The target is 5-hydroxyisourate hydrolase from Propionibacteriales.

Target sequence: MTMSVSSRVVDATSGAPAVGVAVSLWESAAIEGEAPAEGAWTLLSQGHSQADGTVESWAVRQGIYRLVFAIGAWWAQCGMPTVYPEAVVTFSVTDPGTHCHVTLLVSPYAYTATVTTERPVE

Starting nanobody (VHH), numbered sequentially: DVQLVESGGGLVQPGGSLRLSCAASESLFRKFMMAWYRQGPGEQRELVAVIPTDGVPAYADSVKGRFTISRDNAKNMVYLLMSNLRPEDTAVYYCNRPRGGPWGQGTQVTVSS

Folding the sequences together gives this model.
Amino acid sequence: MTMSVSSRVVDATSGAPAVGVAVSLWESAAIEGEAPAEGAWTLLSQGHSQADGTVESWAVRQGIYRLVFAIGAWWAQCGMPTVYPEAVVTFSVTDPGTHCHVTLLVSPYAYTATVTTERPVE
Amino acid sequence: DVQLVESGGGLVQPGGSLRLSCAASESLFRKFMMAWYRQGPGEQRELVAVIPTDGVPAYADSVKGRFTISRDNAKNMVYLLMSNLRPEDTAVYYCNRPRGGPWGQGTQVTVSS
């Protein structure tokens, strides 16, 4: 059974996809039931949000993960100041066959992350 | 305020190629992501391709594998290499930065046999 993570970035100020956001996925070395230690993260995958705002799905295993969205650099390239150098979403993937999808709705001074989970379907 | 000047459009047969250029003299050009948009007859302007400052481009699904966006920050130039052109690629093409200022005149691309 495969487990996977995908994401999508939306510009909250326009409702349009946030295109070209650098996104990275990190895996924690933390033992089950332990809080992740700073510096105990391994880069698994990285990419950019596409024209529809999506970042491709990445295969994972059971564990604790971070998605890091380089929204500071992205806002700067749009000519907008922001308080955020980055947005980080830490979440768990626990159930076999689970697909986690993270939607990040961004503005210069606020963001919302929603993590939805579902079983992969045909 | 410096205008963006698009060029390189023309009439081309299906399957053909064109290279569009976008010139700007704005000194801040190098700090922003740049994009190509297009607007067909009676249509809304749509994003075609984006090139962030790190040079990793993103494309609309309709042009992936056929179009290549690139930039030369030293010359303040953005390019769009269009290959395997189709009639539905017929449009006026514009460059700008996201959330940018006024649009230029654009450059017409017509794909017709």

All structures and outcomes here are computed predictions, and none has been confirmed by experiment.

Suppose V56I and A58F are both present in CDR2. Is the nanobody predicted to bind more poorly than the starting design? No, it is predicted to bind better, and it becomes the template. The binder's Ala58 reaches only the target's Gln50, whereas Phe58 spreads over Val19, Gly20, His48 and Gln50. Meanwhile, the binder's position 56 gives up the target's His48, and framework Leu47 gives up Val19. The ring's broader coverage plausibly outweighs these losses, although the two substitutions are not tested separately.

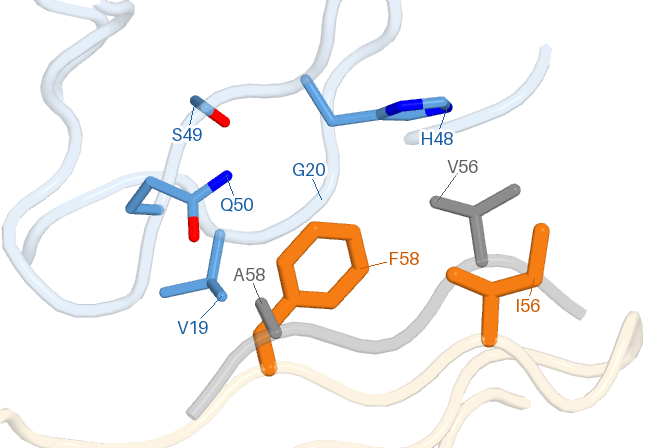
V56I and A58F beside the target's Val19, Gly20, His48 and Gln50, with old side chains in gray, new ones in orange and target residues in blue. Dashes in these pictures mark polar contacts in a single prediction; the text goes by what most predictions agree on, which may be fewer bonds.

Were the binder to carry R99G in CDR3, how would it fare against the template? Likely far worse, with no reliable binding pose. The binder's Arg99 forms a salt bridge with Asp11 on a target strand and a hydrogen bond with Thr13 in the following loop. Glycine has no side chain to make either, which suggests that this site anchors the complex.

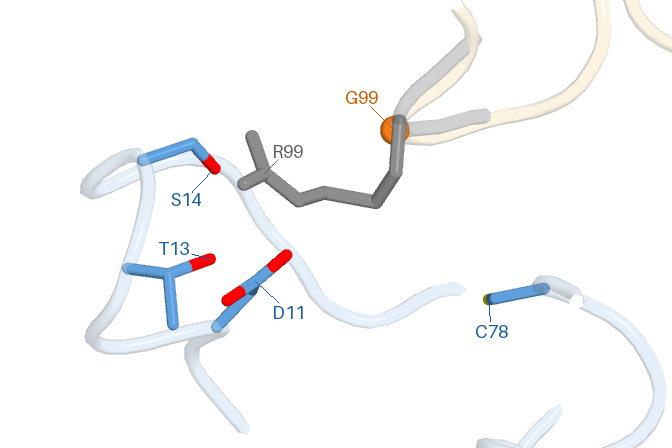
R99G beside the target's Asp11, Thr13, Ser14 and Cys78.

Where does a design with M33Y in CDR1 and T53P and Y59S in CDR2 land relative to the template? Far below it in predicted binding, and its placement is uncertain. In the template, the binder's Met33 and Thr53 both pack against and hydrogen-bond with Gln77 on a target helix, while Tyr59 only grazes the target's Ala51. A bulky ring at 33 could crowd the helix, but any of the three substitutions might be responsible.

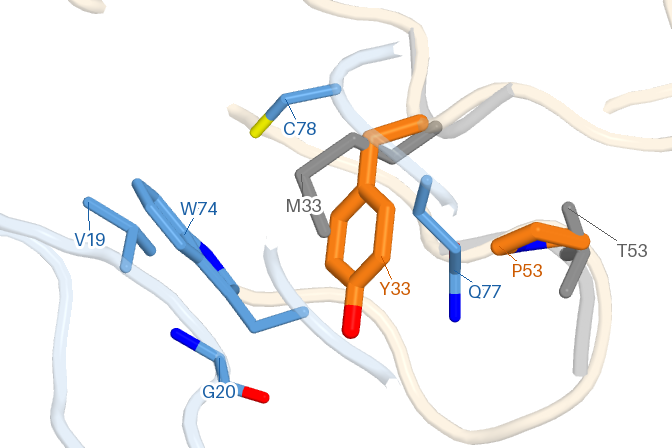
M33Y and T53P, overlaid on the template's pose, near the target's Val19, Trp74, Gln77 and Cys78.

Compared with the template, does the R99Y version have improved predicted binding? No, it declines sharply, and no convincing complex emerges. Tyrosine is large and can donate a hydrogen bond, but it cannot replace the salt bridge from the binder's Arg99 to the target's Asp11. Filling the space is apparently not enough.

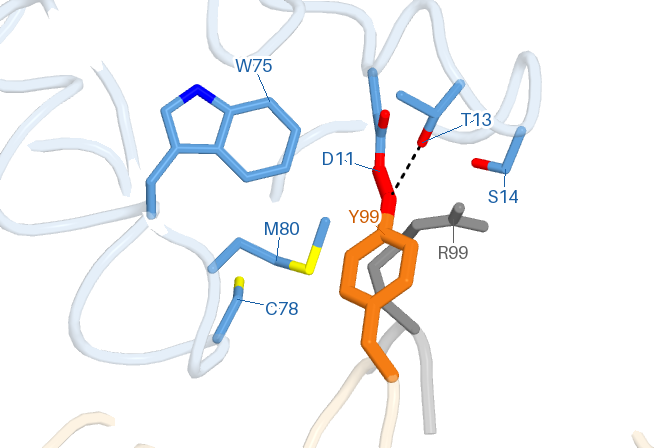
R99Y beside the target's Asp11, Thr13, Trp75, Cys78 and Met80.

Suppose F58I is present. Is this expected to be a poorer binder? No, it is about as good as the template, which stays. The binder's Ile58 keeps the target's Val19 and Gln50, loses Gly20 and His48, and picks up Ala51, while framework Leu47 returns to the target's Val19. A branched hydrophobic side chain seems able to serve this patch as well as a phenyl ring does.

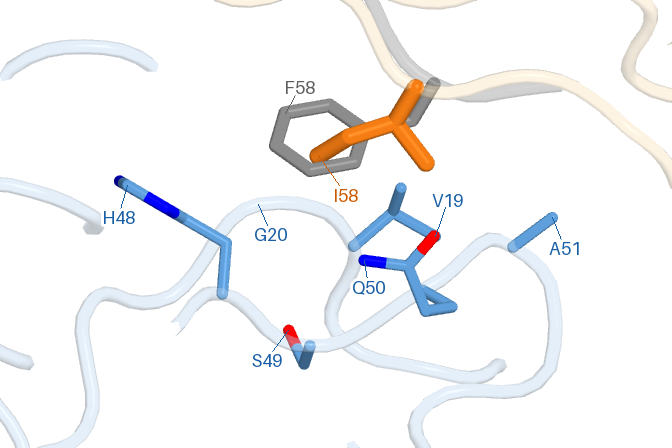
F58I beside the target's Val19, Gly20, His48, Gln50 and Ala51.

With P52K and F58L in CDR2, how would the binder fare? Likely on par with the template, so neither substitution is kept. The binder's Pro52 only brushes the target's Gln77, but Lys52 hydrogen-bonds to the backbone of the target's Gly20 and packs against Gly20 and His48. Leu58 retains only Val19 of the four target residues that Phe58 covers, and the binder's Arg99 adds the target's Trp75. The lysine may be making up for the ground that the leucine surrenders.

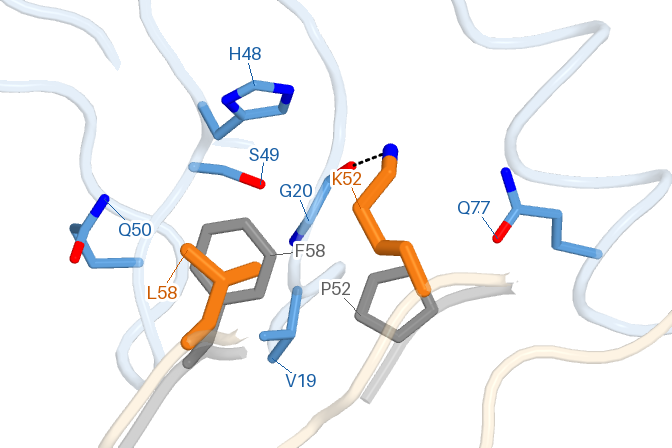
P52K and F58L near the target's Val19, Gly20, His48, Gln50 and Gln77.

Where does the R99K design land relative to the template? Above it in predicted binding, and it becomes the new template. Like arginine, the binder's Lys99 forms the salt bridge with the target's Asp11 and the hydrogen bond with Thr13. It also packs against the target's Asp11, Trp75 and Cys78. Its slimmer end probably lets the hydrocarbon stem settle against the helix while the charge stays in place.

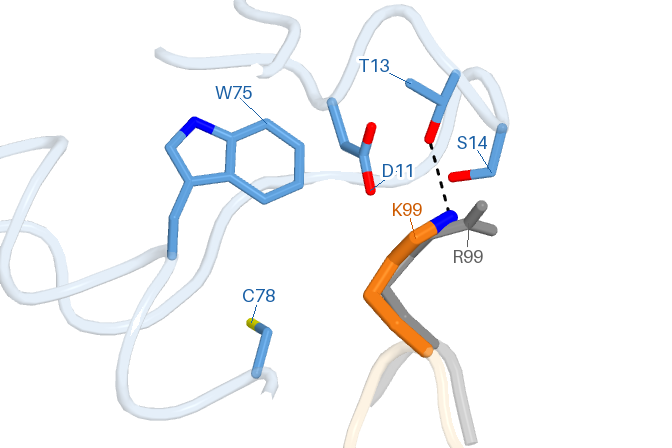
R99K beside the target's Asp11, Thr13, Trp75 and Cys78.

Is predicted binding improved by T53K and Y59G in CDR2 together with P98L in CDR3? No, it falls far below the template's, with no dependable pose. The binder's Thr53 packs and hydrogen-bonds against the target's Gln77, where a long, charged lysine may fit badly. Tyr59 and Pro98 have only glancing contact with the target's Ala51 and Cys78, respectively, although glycine at 59 could loosen the binder's own structure. The cause cannot be pinned on one substitution.

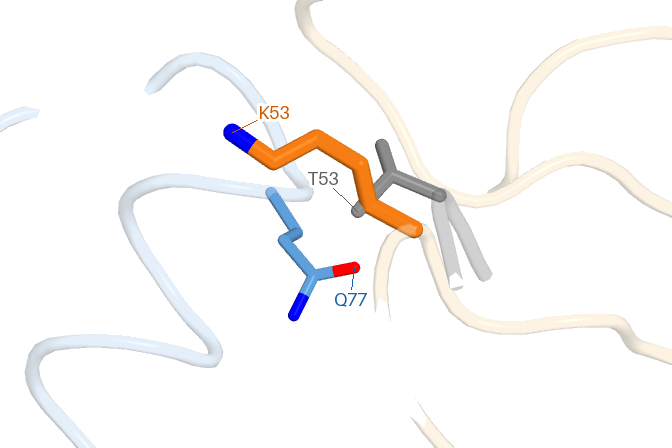
T53K beside the target's Gln77.

Suppose K99Q is present. Does the binder become poorer? Yes, it is predicted to be poorer than the template. The binder's Gln99 still hydrogen-bonds with the target's Asp11 and Thr13 and packs against Trp75 and Cys78, but the salt bridge and the packing on Asp11 are gone. With so much else preserved, the positive charge itself appears to matter. The remaining hydrogen bonds may explain why glutamine holds a pose where glycine and tyrosine do not.

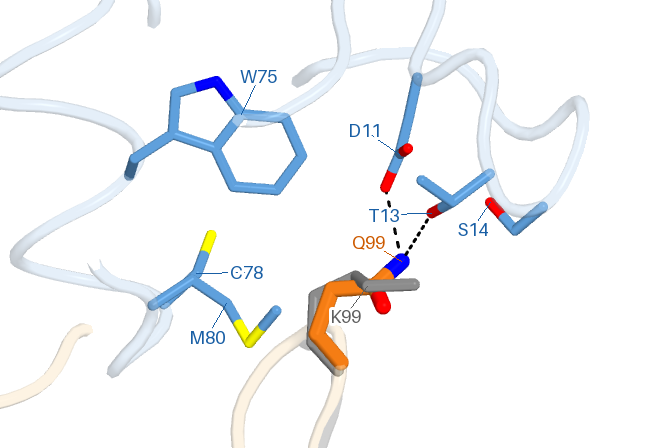
K99Q beside the target's Asp11, Thr13, Trp75 and Cys78.

Were the binder to carry K31R and M33A in CDR1 along with P98L, how would it fare? Likely worse than the template. Arg31, like the lysine it replaces, only skims the target's Ala76 and Gln77. Ala33 keeps the packing and backbone pairing with the target's Gln77 and adds another hydrogen bond to it, and Leu98 packs against the target's Trp74 and Cys78. The binder's Phe32, Leu47 and Lys99 also gain contacts, with the target's Cys78, Val19 and Met80, respectively. These contacts do not explain the decline, and they show that more touching need not mean a better prediction.

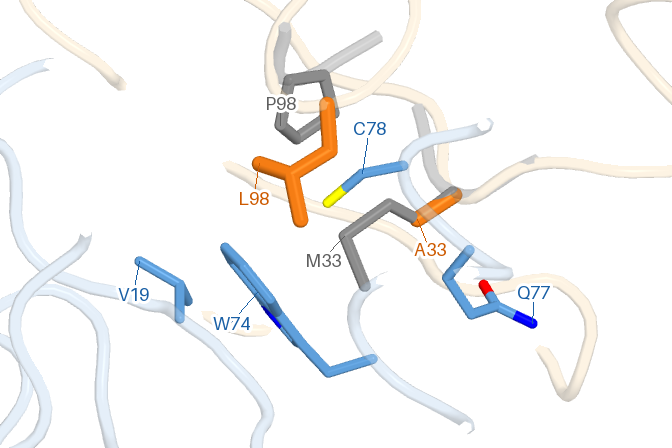
M33A and P98L near the target's Val19, Trp74, Gln77 and Cys78.

Where does a design with M33A, T53P and P98L land? On par in predicted binding, so the template is unchanged. The binder's Ala33 keeps only its backbone pairing with the target's Gln77, and Pro53 packs against Gln77 without threonine's hydrogen bonds. Leu98 gains the target's Trp74 and Cys78, while the binder's Arg97 loses a hydrogen bond to the Cys78 backbone. New packing may offset the lost polar contacts. Since proline is tolerated at 53, the earlier setback with M33Y, T53P and Y59S more likely involves the other two substitutions.

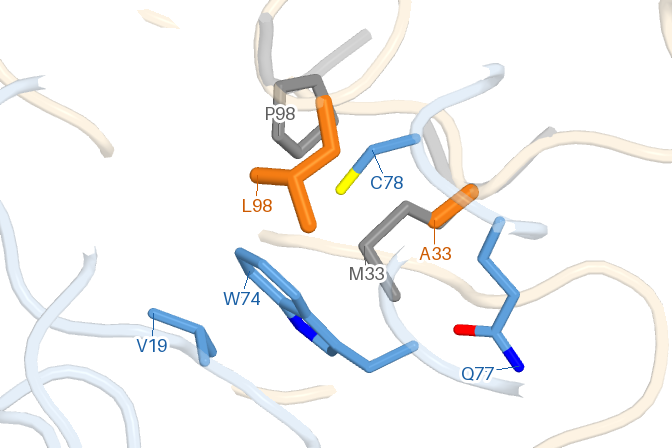
M33A and P98L beside the target's Trp74, Gln77 and Cys78.

Does P98L alone improve predicted binding over the template? No, the two are level, and the substitution is not adopted. Where the binder's Pro98 just brushes the target's Cys78, Leu98 packs against the target's Trp74, and the binder's Met33 now reaches that ring too. The binder's Arg97 again loses its hydrogen bond to the backbone of the target's Cys78. This looks like an even exchange of a polar contact for hydrophobic ones.

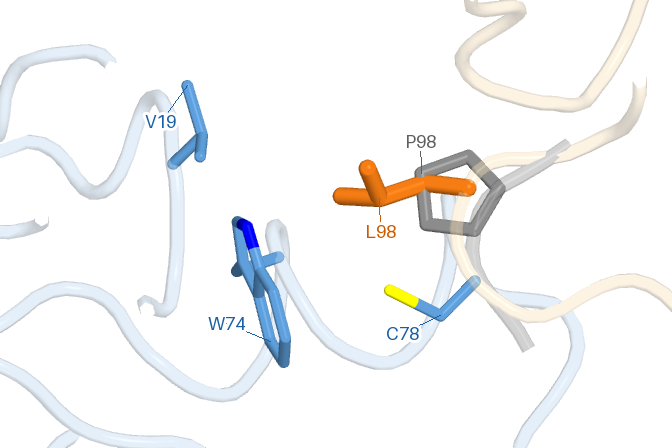
P98L near the target's Val19, Trp74 and Cys78.

Suppose F32Y in CDR1 is combined with T53V and F58I. Is a poorer binder expected? No, it is about as good as before, and the template stands. Tyr32 keeps phenylalanine's contact with the target's Gly79 and adds Gln77. Val53, shaped like threonine but lacking its hydroxyl, keeps the packing and backbone hydrogen bond with the target's Gln77 and loses the side-chain bond. Ile58 again trades the target's Gly20 and His48 for Ala51, with the binder's Leu47 regaining the target's Val19. The hydroxyl at 53 seems dispensable in this setting.

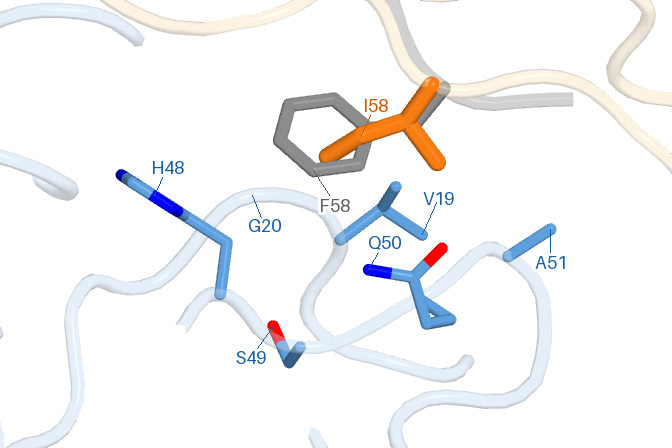
F58I near the target's Val19, Gly20, His48, Gln50 and Ala51.

With F58A and K99F, how would the binder fare against the template? Likely far worse, with no trustworthy docking position. Alanine cannot span the target's Val19, Gly20, His48 and Gln50 as the binder's Phe58 does, and phenylalanine at 99 offers neither a charge for the target's Asp11 nor a side-chain hydrogen bond for Thr13. The starting design docks with Ala58, whereas R99Y alone loses the pose, so K99F is the stronger suspect.

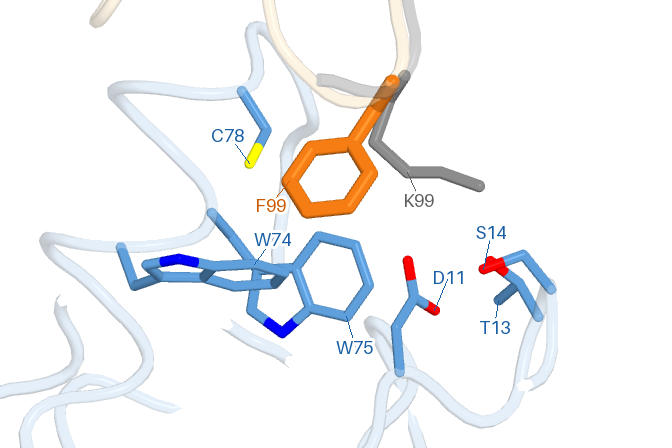
K99F, overlaid on the template's pose, beside the target's Asp11, Thr13, Trp75 and Cys78.

Where does F58I alone land now that the template carries Lys99? On par in predicted binding, and Phe58 is retained. The binder's Ile58 packs against the target's Val19, Gln50 and Ala51 while leaving Gly20 and His48, and framework Leu47 joins it at Val19. The result matches the one obtained with Arg99, suggesting that this patch accepts either hydrophobic shape with either basic residue in CDR3.

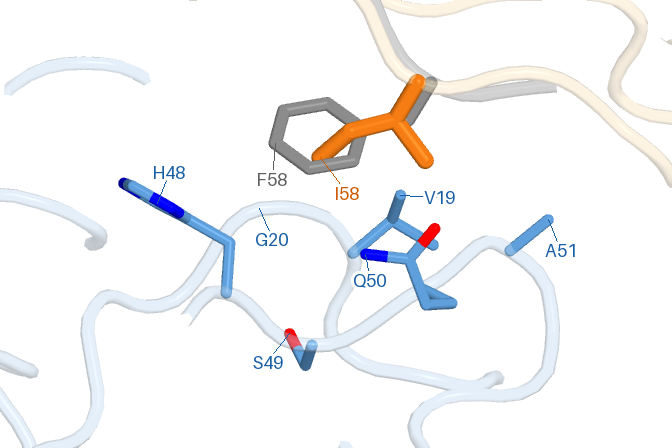
F58I beside the target's Val19, Gly20, His48, Ser49, Gln50 and Ala51.

Compared with the template, does the F58W version have improved predicted binding? No, it drops steeply, and the pose becomes unreliable. The binder's Phe58 already lies against the target's Val19, Gly20, His48 and Gln50. Tryptophan's larger, rigid double ring probably does not fit that space, which would put an upper limit on useful size here.

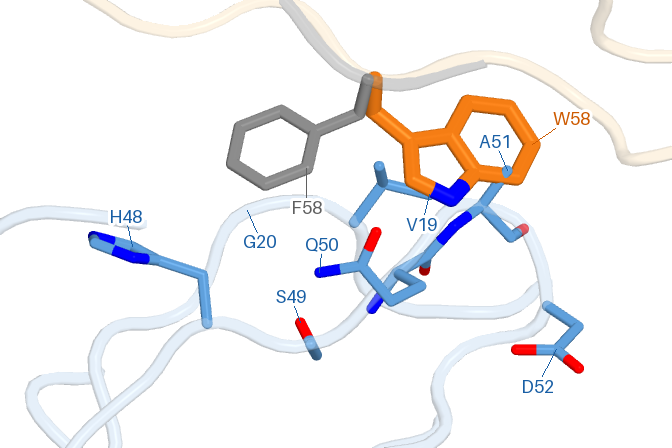
F58W, overlaid on the template's pose, beside the target's Val19, Gly20, His48 and Gln50.

Suppose P52L, T53P and P98L are all present. Is the binder predicted to become poorer? No, it is predicted to be better, and it takes over as the template. Leu52 lightly touches the target's Gly20 and His48 as well as the Gln77 that Pro52 brushes. Pro53 packs against the target's Gln77 without threonine's hydrogen bonds. Leu98 and Met33 both meet the target's Trp74, Lys99 adds the target's Met80, and Arg97 loses its bond to the backbone of the target's Cys78. P98L makes little difference alone or with M33A and T53P, so shifting the proline from 52 to 53 while keeping Met33 may seat the loops better. No single substitution can be credited.

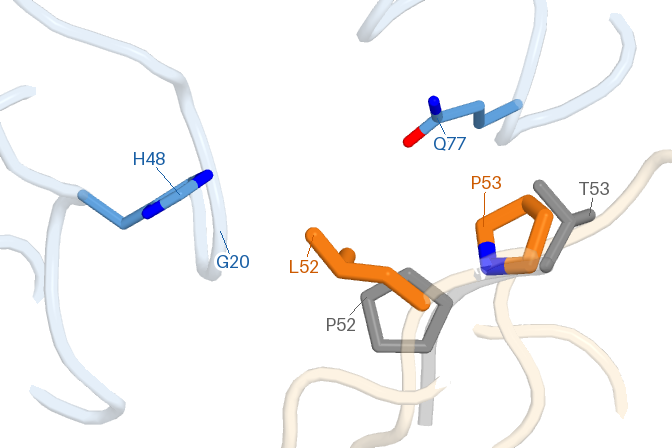
P52L and T53P near the target's Gly20, His48 and Gln77.

Were the binder to carry V50W in CDR2, how would it fare? Likely far worse than the template, with no credible pose. The binder's Val50 packs against the target's Val19, a match between two small hydrophobic side chains. A tryptophan there probably takes up too much room and holds the surfaces apart.

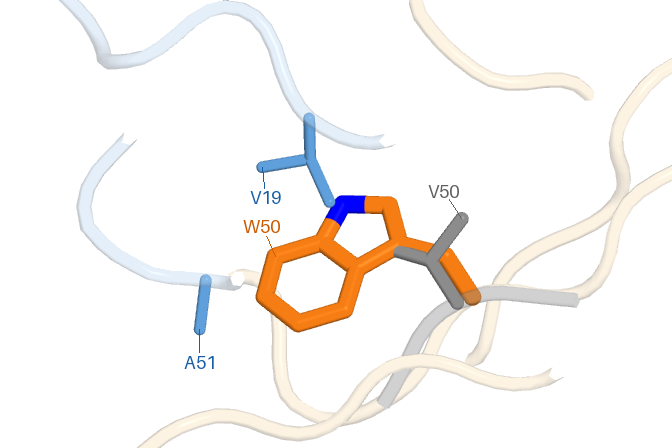
V50W beside the target's Val19 and Ala51.

Where does a design with K31R and M33A in CDR1 and P57A in CDR2 land? On par in predicted binding, so the template remains. Position 31 stays marginal, with arginine just grazing the target's Gln77, and position 57 has no lasting target contact as either residue. Ala33 loses methionine's packing against the target's Trp74 and Gln77 but keeps the backbone pairing. The binder's Leu98 gains the target's Cys78, and Lys99 trades the target's Met80 for Trp74, which may make up for the missing methionine.

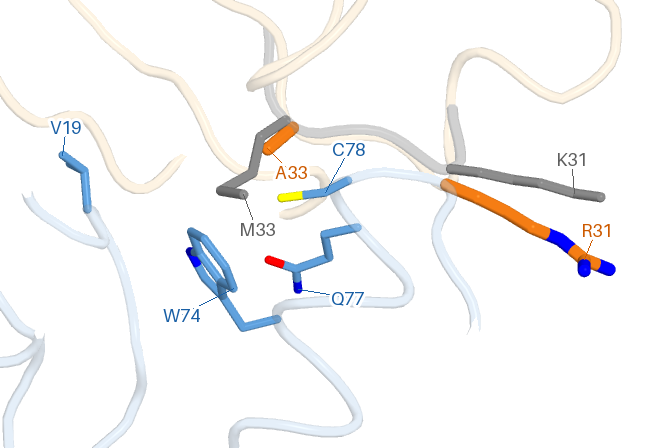
K31R and M33A near the target's Trp74, Gln77 and Cys78.

The best design overall carries P52L, T53P, V56I, A58F, P98L and R99K. It has a confidently modelled interface and is predicted to bind far better than the starting nanobody.

Final sequence: DVQLVESGGGLVQPGGSLRLSCAASESLFRKFMMAWYRQGPGEQRELVAVILPDGIPFYADSVKGRFTISRDNAKNMVYLLMSNLRPEDTAVYYCNRLKGGPWGQGTQVTVSS

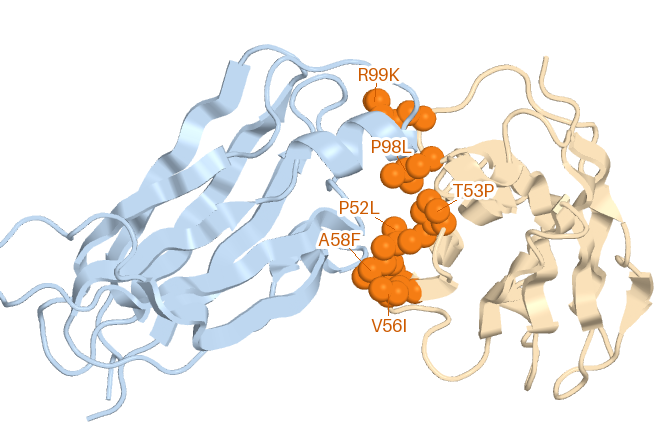
The whole final complex, with the target in pale blue, the binder in pale orange and side chains that differ from the start as orange spheres.

Most clearly, the predictions favor a positive charge at binder position 99, paired with the target's Asp11 and hydrogen-bonded to Thr13. Lysine does best and also packs against the target's Trp75, Cys78 and Met80. Glutamine is predicted to be weaker, and every design with glycine or an aromatic residue there fares far worse.

On the target's patch of Val19, Gly20 and His48 through Gln50, the predictions favor hydrophobic side chains of limited size: valine at binder position 50, and phenylalanine or isoleucine at 58. Tryptophan is to be avoided at both.

Along the target helix from Trp74 to Cys78, the favored arrangement pairs the backbone of binder position 33 with the target's Gln77. Around that pairing, the binder's Met33 and Leu98 lie on the target's Trp74, Pro53 on Gln77 and Phe32 on the neighboring Gly79. Compact residues suit position 53, and the modelled gain with proline comes in the company of Leu52 and Leu98. Tyrosine at 33, lysine at 53 and replacing Tyr59 all call for caution, although each appears only within a combination that fares far worse.